Tuning a helical minibinder against an EthD family reductase

The surface this binder covers on its target, an EthD family reductase from Streptomycetaceae, is mostly one exposed helix and the loop after it. Small side chains fill the middle of the patch, and acidic ones sit at either end. The binder has 69 residues and lays two helices against it. Every structure and every effect on binding described here is computed, not measured.

Target sequence: MTTYLITVLSNVHEGREKDFHDWYENTHIPEILEVPGVLSIRRLVLNDEQIGADKGHSQAHYRHLTLIEIETDDFDASLAAISTLDGSRAEELLIPGQVLASLYRDPKVYTRS

Starting binder: NRRERLERQLIRAARVFELAQEIAQEKLEKVEEEGGPDAEEQKEKIRRGMRRNLPSFLEQAADILRQMQ

This is the structural model for those sequences.
């Protein structure tokens, strides 16, 4: 068993933010949570202020971040299951070319005792 | 080795595509068996995903092959 984290950065067409959030909350997230091995999903919005923006160190270009935590012994099967979901709303709502997915593994969590 | 990593990436993409089509086909069969008032809409959603997965895979494979040159 390996624990993976999928990170999805994205931008939404102007005026479509509410439609995107409604679709994610009511349809997309529930469908992903039914995929075997998905442990949790976190959604974040880009903060107005960024670290180092006044010094030109900020390169934040994506407004939306989704984190999908998956525990599985066969990630290809998990990804295949996600790939069967209807992508027509994503094509409608997300700006083409402004979606970036990355895959990480073996999370370590450090918390205050 | 970069070439070996690209070859593995291509094999994985193909496996993922094949599994996705198999899962979608199983979903279609299940919806057909169960029926119900929304069955045709559910099947069309699944078929739409299956149709998009092929060009998506081909585009991914082409990009990997270009990097191997």
């Amino acid at each position: 068993m390996t624990t993976y984290l999928i990170t999805v950065l994205s931008n939404v067409h102007e005026g479509r933010e509410k439609d995107f959030h409604d679709w994610y909350e009511n349809t997309h997230i529930p469908e992903i949570l039914e995929v075997p091995g998905v442990l949790s999903i976190r959604r974040l919005v880009l903060n107005d202020e960024q670290i180092g923006a006044d010094k030109g160190h900020s390169q934040a270009h994506y407004r939306h971040l989704t984190l999908i935590e998956i525990e599985t012994d066969d990630f290809d099967a998990s990804l295949a299951a996600i790939s069967t979901l209807d992508g027509s709303r994503a094509e409608e709502l997300l700006i083409p070319g402004q979606v970036l997915a990355s895959l990480y593994r073996d999370p370590k969590v450090y918390t205050r005792s | 080795n970069r070439r070996e990593r690209l070859e593995r990436q291509l094999i994985r993409a193909a496996r993922v595509f094949e599994l996705a089509q198999e899962i979608a086909q199983e979903k279609l069969e299940k919806v057909e068996e169960e029926g119900g008032p929304d069955a045709e809409e559910q099947k069309e959603k699944i078929r739409r995903g299956m149709r998009r997965n092929l060009p998506s895979f081909l585009e991914q494979a082409a990009d990997i092959l270009r990097q191997m040159q």

At the start, the binder's first helix rests Val16, Leu19, Ala20 and Ile23 on the target helix around Ala80, while its Arg12 and Arg15 pair with nearby aspartates. From the second helix, Arg48 and Arg52 reach the acidic end formed by target Asp86 and Glu91. All mutations are in the binder, and each mutant is built from and compared with the baseline, meaning the best design so far.

1. A24S changes a first-helix alanine that only grazes target Thr84. The mutant is predicted to bind better and becomes the baseline. Serine adds a hydroxyl but still only grazes Thr84, and binder Asn53 loses its hydrogen bond to the backbone of target Ser83, so the contacts don't explain the gain.

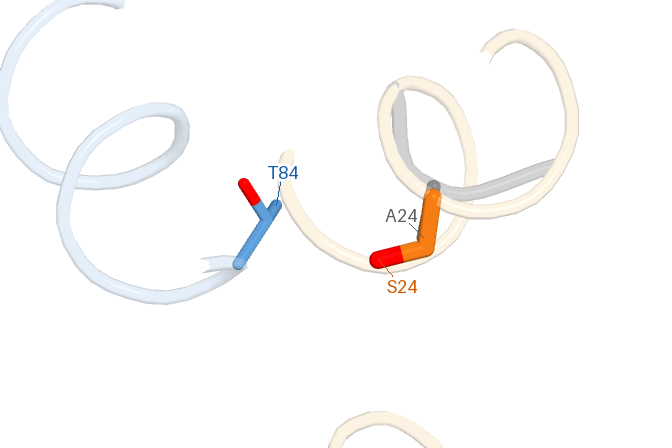
A24S beside target Thr84, with the old side chain in gray, the new one in orange and the target in blue. In every panel, a dashed line is a polar contact in that particular model; the text follows the consensus of the predictions, so the two can differ.

2. E44A/R52F/E59A alters the second helix, where Arg52 forms a salt bridge with target Glu91 and neither glutamate has a lasting target contact. Computed binding goes up, and all three mutations are kept. Phe52 now lies against Glu91, and binder Arg48 adds packing against target Asp86. The ring may suit the carbon stretch of Glu91, and shedding two carboxylates may ease repulsion from an acidic surface, but these contributions can't be separated.

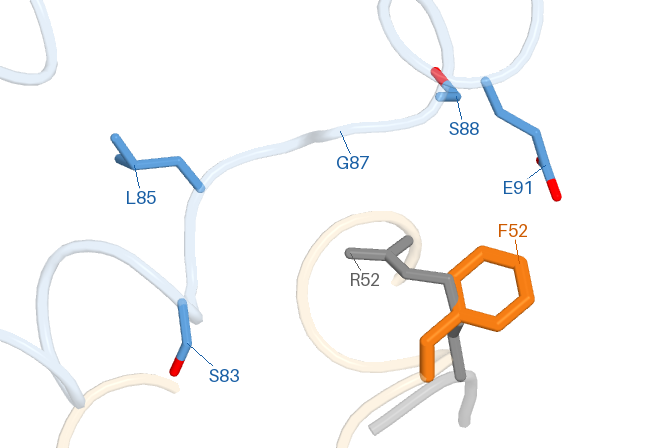
R52F with target Ser83, Leu85, Gly87, Ser88 and Glu91.

3. L19T/K45M/R48F spans both helices. Leu19 rests on target Asp76 and Ala77, Lys45 pairs with target Glu31 and touches Asp86, and Arg48 pairs with and lies along Asp86. The mutant is predicted to bind far more weakly. It can't be placed reliably on the target, plausibly because two salt bridges and a nonpolar contact are disturbed together.

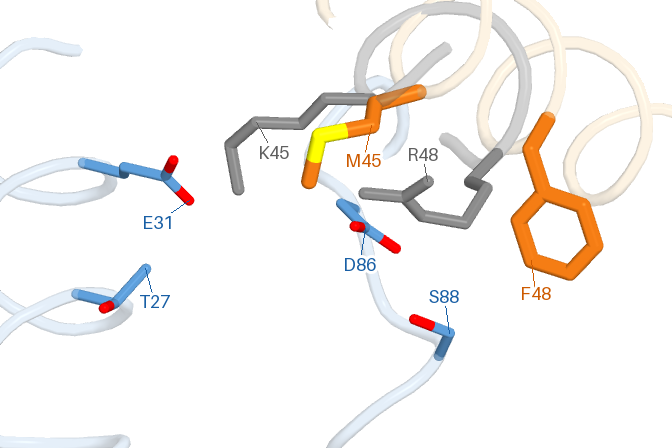
K45M and R48F laid onto the baseline pose, near target Thr27, Glu31, Asp86 and Ser88.

4. R12L/V16L/A20K replaces an arginine paired with target Asp76, a valine nestled against target Asp76, Leu79 and Ala80, and an alanine facing Ala80. The predicted effect is strongly negative, and no dependable binding mode emerges. Larger side chains at 16 and 20 may hold the helices apart, though the missing charge at 12 could also matter.

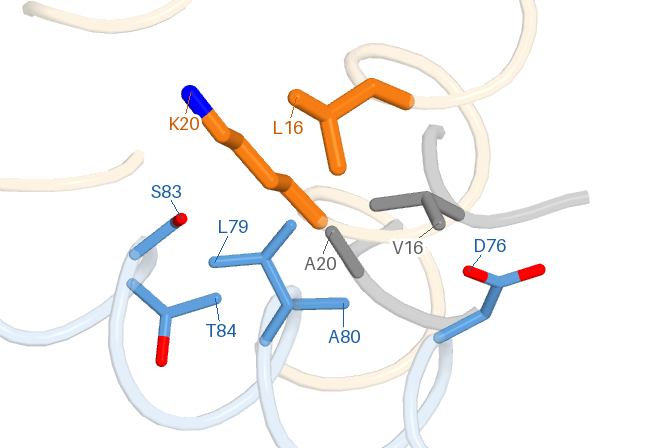
V16L and A20K against target Asp76, Leu79, Ala80, Ser83 and Thr84.

5. L19V/R48F/N53K changes the leucine on target Asp76 and Ala77, the arginine on target Asp86, and an asparagine that brushes target Ser83. Computed binding drops sharply. Val19 touches target Ala80 instead, Phe48 only skims target Ser88 and Glu91, and binder Lys45 loses both its contacts. Lys53 packs against Ser83 and hydrogen-bonds to its backbone, apparently too little to offset the lost salt bridges.

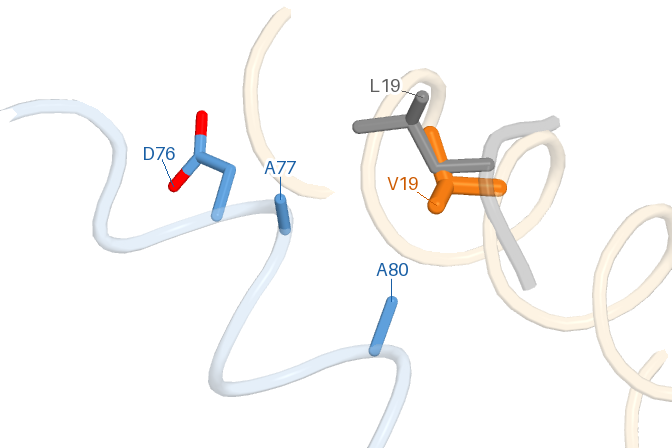
L19V with target Asp76, Ala77 and Ala80.

6. R15L/I23T/R48M swaps out Arg15, which bridges target Asp74 and Asp76, Ile23, which covers target Ala80, Ala81 and Thr84, and Arg48, the partner of target Asp86. This mutant is predicted to bind much worse, with no clear placement. Removing a positive charge at each end while shrinking the nonpolar middle is a likely cause.

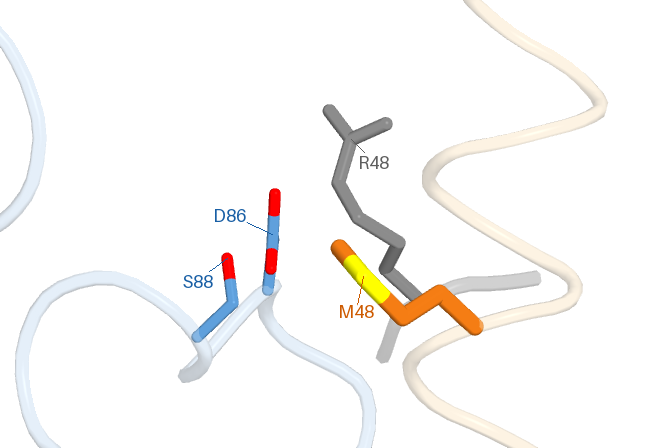
R48M laid onto the baseline pose, near target Asp86 and Ser88.

7. V16H acts alone on the valine that contacts target Asp76, Leu79 and Ala80. Computed binding goes far down, and the binder's position becomes uncertain. Histidine's ring is probably too bulky and polar for a spot where the helices meet closely.

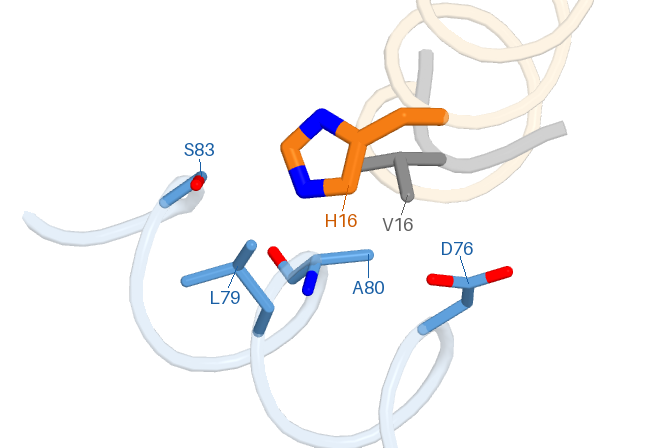
V16H among target Asp76, Leu79, Ala80 and Ser83.

8. K45M changes only the lysine that pairs with target Glu31 and leans on Asp86. The predicted effect is large and negative. Met45 keeps no stable contact with the target. Methionine has much of lysine's length without its charge, so the charged tip seems to be what counts.

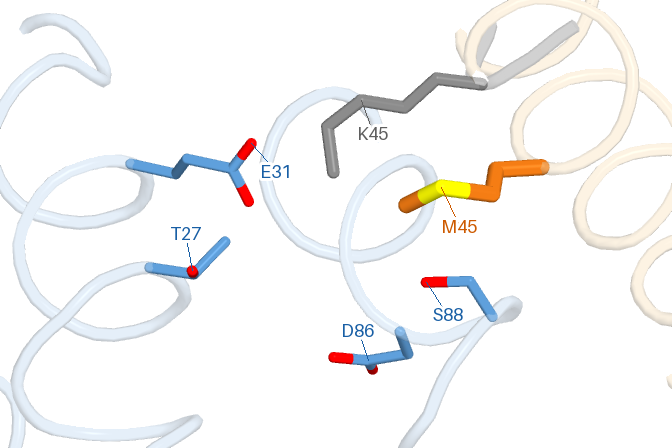
K45M with target Thr27, Glu31, Asp86 and Ser88.

9. A62G trims a second-helix alanine that makes no regular contact with the target. Predicted binding is essentially unchanged, and the baseline keeps alanine. Gly62 also stays clear of the target, and glycine's usual cost to a helix doesn't show in this result.

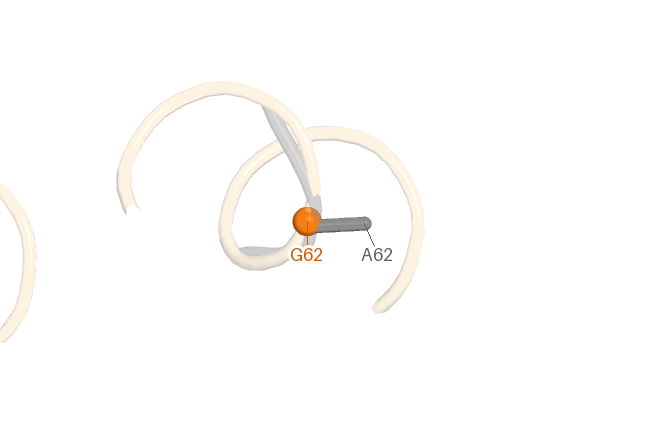
A62G, with no target residue close enough to draw.

10. V16E puts glutamate in place of the valine lying on target Asp76, Leu79 and Ala80. The mutant is predicted to bind much more weakly and has no trustworthy pose. A carboxylate here would likely be partly buried and repelled by Asp76. Together with V16H, this suggests a site for a compact nonpolar group.

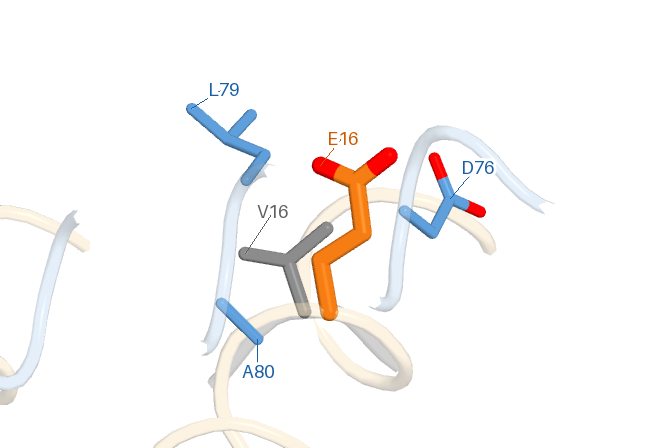
V16E laid onto the baseline pose, with target Asp76, Leu79 and Ala80.

11. V16A/A20S/R48M alters two residues that meet target Ala80, plus the arginine paired with target Asp86. Computed binding falls steeply, leaving no well-defined complex. Alanine may underfill the space at 16, serine brings a hydroxyl into a nonpolar contact, and methionine can't form a salt bridge. Any of these could be responsible.

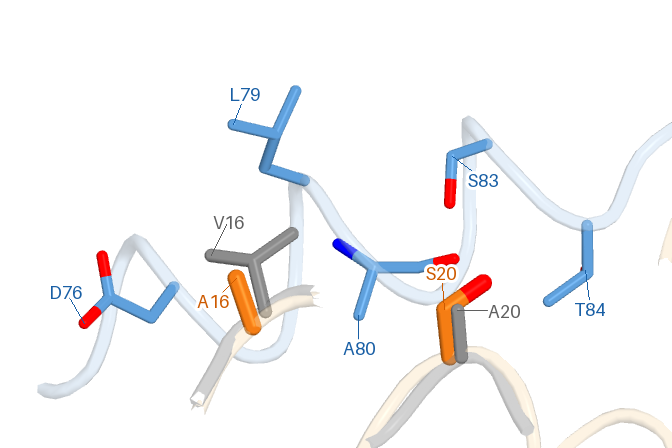
V16A and A20S laid onto the baseline pose, with target Asp76, Leu79, Ala80, Ser83 and Thr84.

12. S24D/R48N/G49S changes the serine grazing target Thr84, the arginine on target Asp86, and a glycine lightly touching target Ser83 through Asp86. The predicted effect is heavily negative. There are new contacts: Asp24 packs against Thr84, Ser49 hydrogen-bonds to its backbone, and Asn48 and Phe52 meet target Ser88 and Gly87 respectively. However, Asp86 loses its salt bridge to position 48 and its packing with binder Lys45, which probably outweighs them.

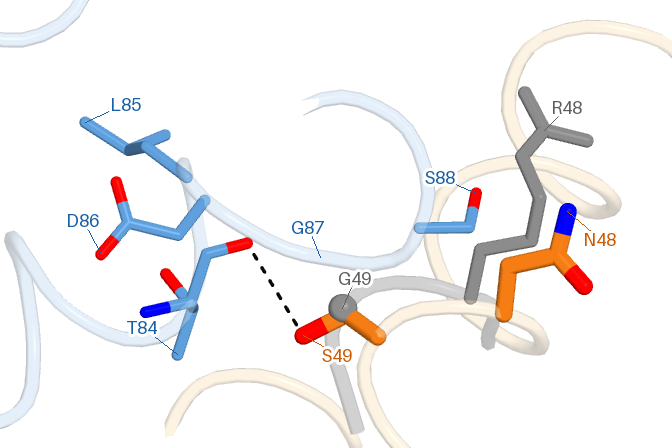
G49S and R48N along target Thr84 through Ser88.

13. E7Q/Q25H/L54R changes two first-helix residues and one in the second helix, none in steady contact with the target. The mutant is predicted to bind more tightly, and all three mutations join the baseline. The new side chains make no steady contacts either, so direct interactions don't account for it. The more positive net charge may suit this acidic site.

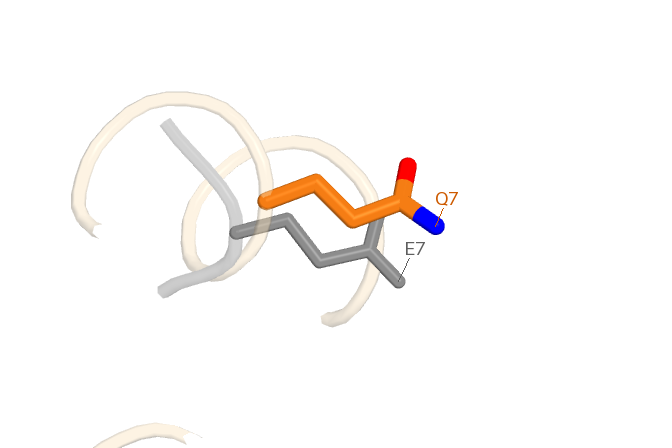
E7Q, with no target residue within drawing range.

14. R12H/K45Q/F52E involves three interface residues. In the new baseline, Arg12 rests on target Asp76, Lys45 bridges both target Glu31 and Asp86, and Phe52 lies on target Glu91. Computed binding goes down a long way, and no pose can be trusted. Glutamine can't replace the lysine's salt bridges, and Glu52 would face another glutamate, so poorer charge matching is a reasonable guess.

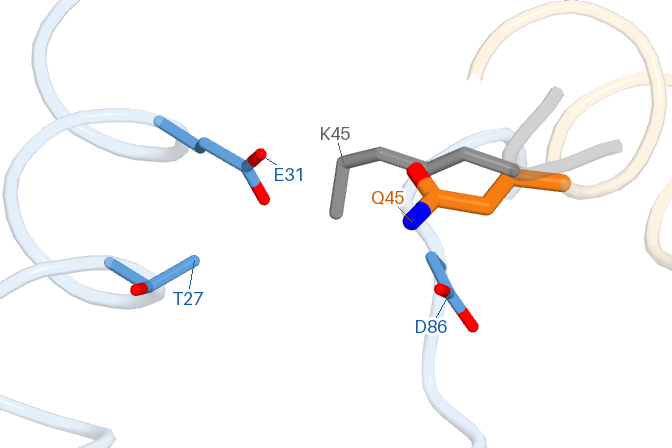
K45Q laid onto the baseline pose, near target Thr27, Glu31 and Asp86.

15. A14E/A39E/M68L changes one first-helix and two second-helix residues, none with a persistent target contact. It is predicted to bind far worse. The replacements also stay off the target, but binder Arg51 loses the salt bridge it makes with target Glu91 in the baseline, while Phe52 gains contact with target Ser88. Two extra negative charges may be unfavorable even at a distance, though the contacts hardly explain so large a drop.

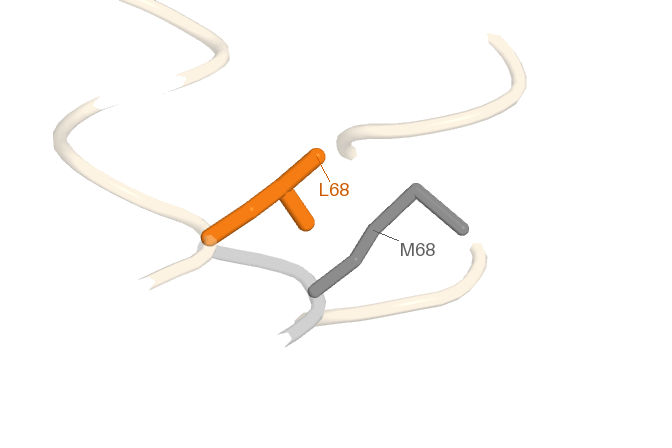
M68L, with no target residue near enough to show.

16. R12M/R15V/K45R replaces the arginines at the target's Asp74 and Asp76 end and the lysine between target Glu31 and Asp86. The mutant is predicted to bind far more weakly, without a convincing docked arrangement. Position 45 keeps its charge, so suspicion falls on the two lost arginines, although the bulkier Arg45 may also fit poorly.

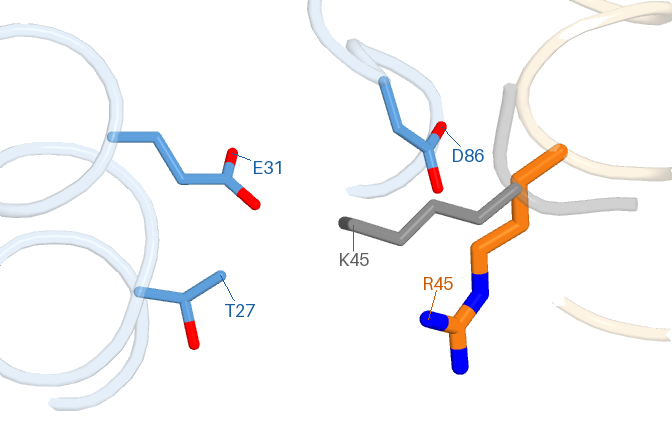
K45R laid onto the baseline pose, near target Thr27, Glu31 and Asp86.

17. R15L singles out the arginine that bridges target Asp74 and Asp76. The predicted effect is severely negative, and the binder no longer has a reliable placement. Leucine is a good helix former but offers nothing to two carboxylates, which suggests that this double salt bridge is an anchor.

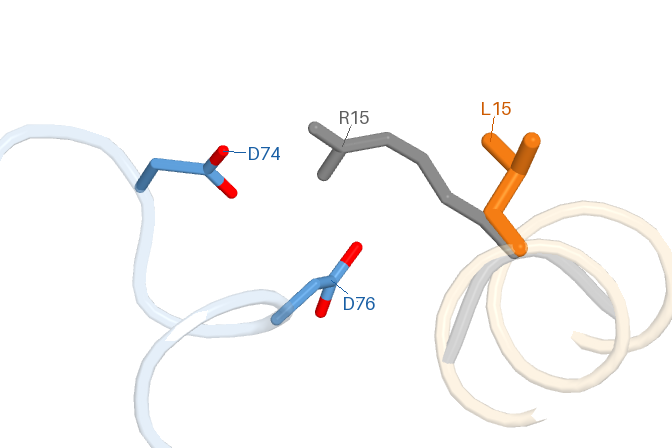
R15L laid onto the baseline pose, beside target Asp74 and Asp76.

18. R12W/I23Y/K27Q runs along the first helix, where Arg12 touches target Asp76, Ile23 covers target Ala80, Ala81 and Thr84, and Lys27 hydrogen-bonds to Thr84. Computed binding is much lower. Trp12 lies against target Phe75, Asp76 and Leu79 and hydrogen-bonds to Asp76, but Tyr23 keeps only Ala81 and Gln27 loses touch. Binder Leu19 also leaves target Ala77, and Lys45 leaves target Asp86. The large rings may shift the binder, gaining contact locally at the expense of the rest.

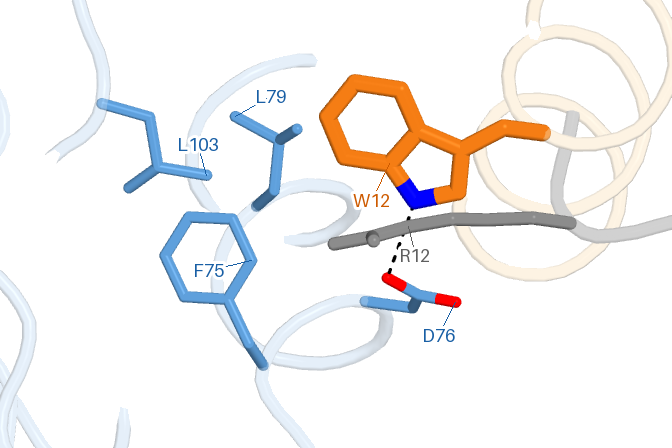
R12W with target Phe75, Asp76, Leu79 and Leu103.

19. K27H/R48S/N53Y changes the lysine bonded to target Thr84, the arginine on target Asp86, and the asparagine brushing target Ser83. The mutant is predicted to bind much worse. Tyr53 settles against Thr84, but His27 has no stable contact and Ser48 merely skims target Ser88. Binder Lys45 and Arg51 also lose their salt bridges to Asp86 and Glu91 respectively, so the likely cost is the disrupted charge network of the second helix.

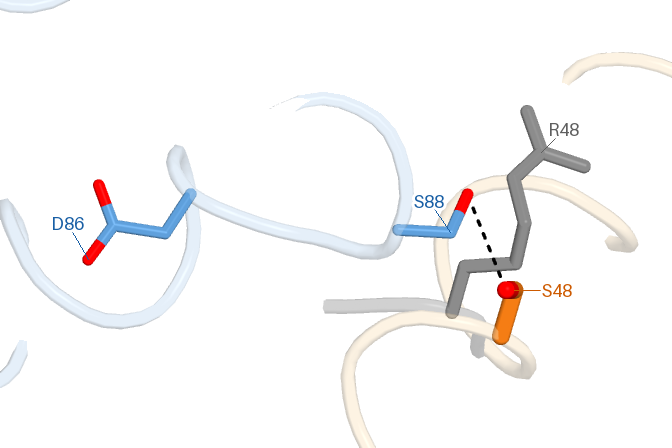
R48S near target Asp86 and Ser88.

The best design overall is mutant 13, which carries E7Q/A24S/Q25H/E44A/R52F/L54R/E59A. It is predicted to bind far more tightly than the starting binder, and its interface is modelled with confidence.

Final binder: NRRERLQRQLIRAARVFELAQEISHEKLEKVEEEGGPDAEEQKAKIRRGMRFNRPSFLAQAADILRQMQ

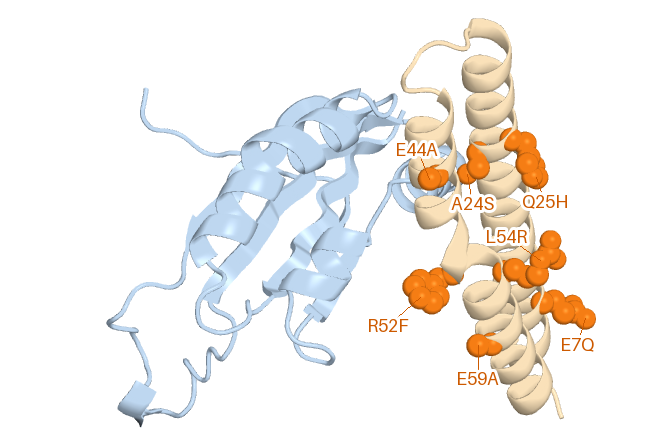
The whole final complex, with the target in pale blue, the binder in pale orange and the side chains that differ from the start as orange spheres.

For this target, the predictions favor a compact nonpolar center flanked by positive charges. The center is binder Val16, Leu19, Ala20 and Ile23, fitted around target Ala80, with Lys27 hydrogen-bonding to target Thr84. The evidence is firmest for Val16, where histidine or glutamate alone sharply lowers computed binding.

On the flanks, the predictions favor binder Arg15 against target Asp74 and Asp76, and binder Lys45 against target Glu31 and Asp86, each supported by a single mutation. Binder Arg48 on Asp86 also looks worth keeping, although it is only ever replaced alongside other residues. Binder Arg12 on Asp76, and Arg51 and Phe52 on target Glu91, complete the interface.

Away from the contact surface, fewer acidic side chains seem preferable, but that trend rests on combined mutations. The predictions argue against neutralizing the charged anchors, putting polar or bulky groups in the center, and trading salt bridges for extra packing or backbone hydrogen bonds.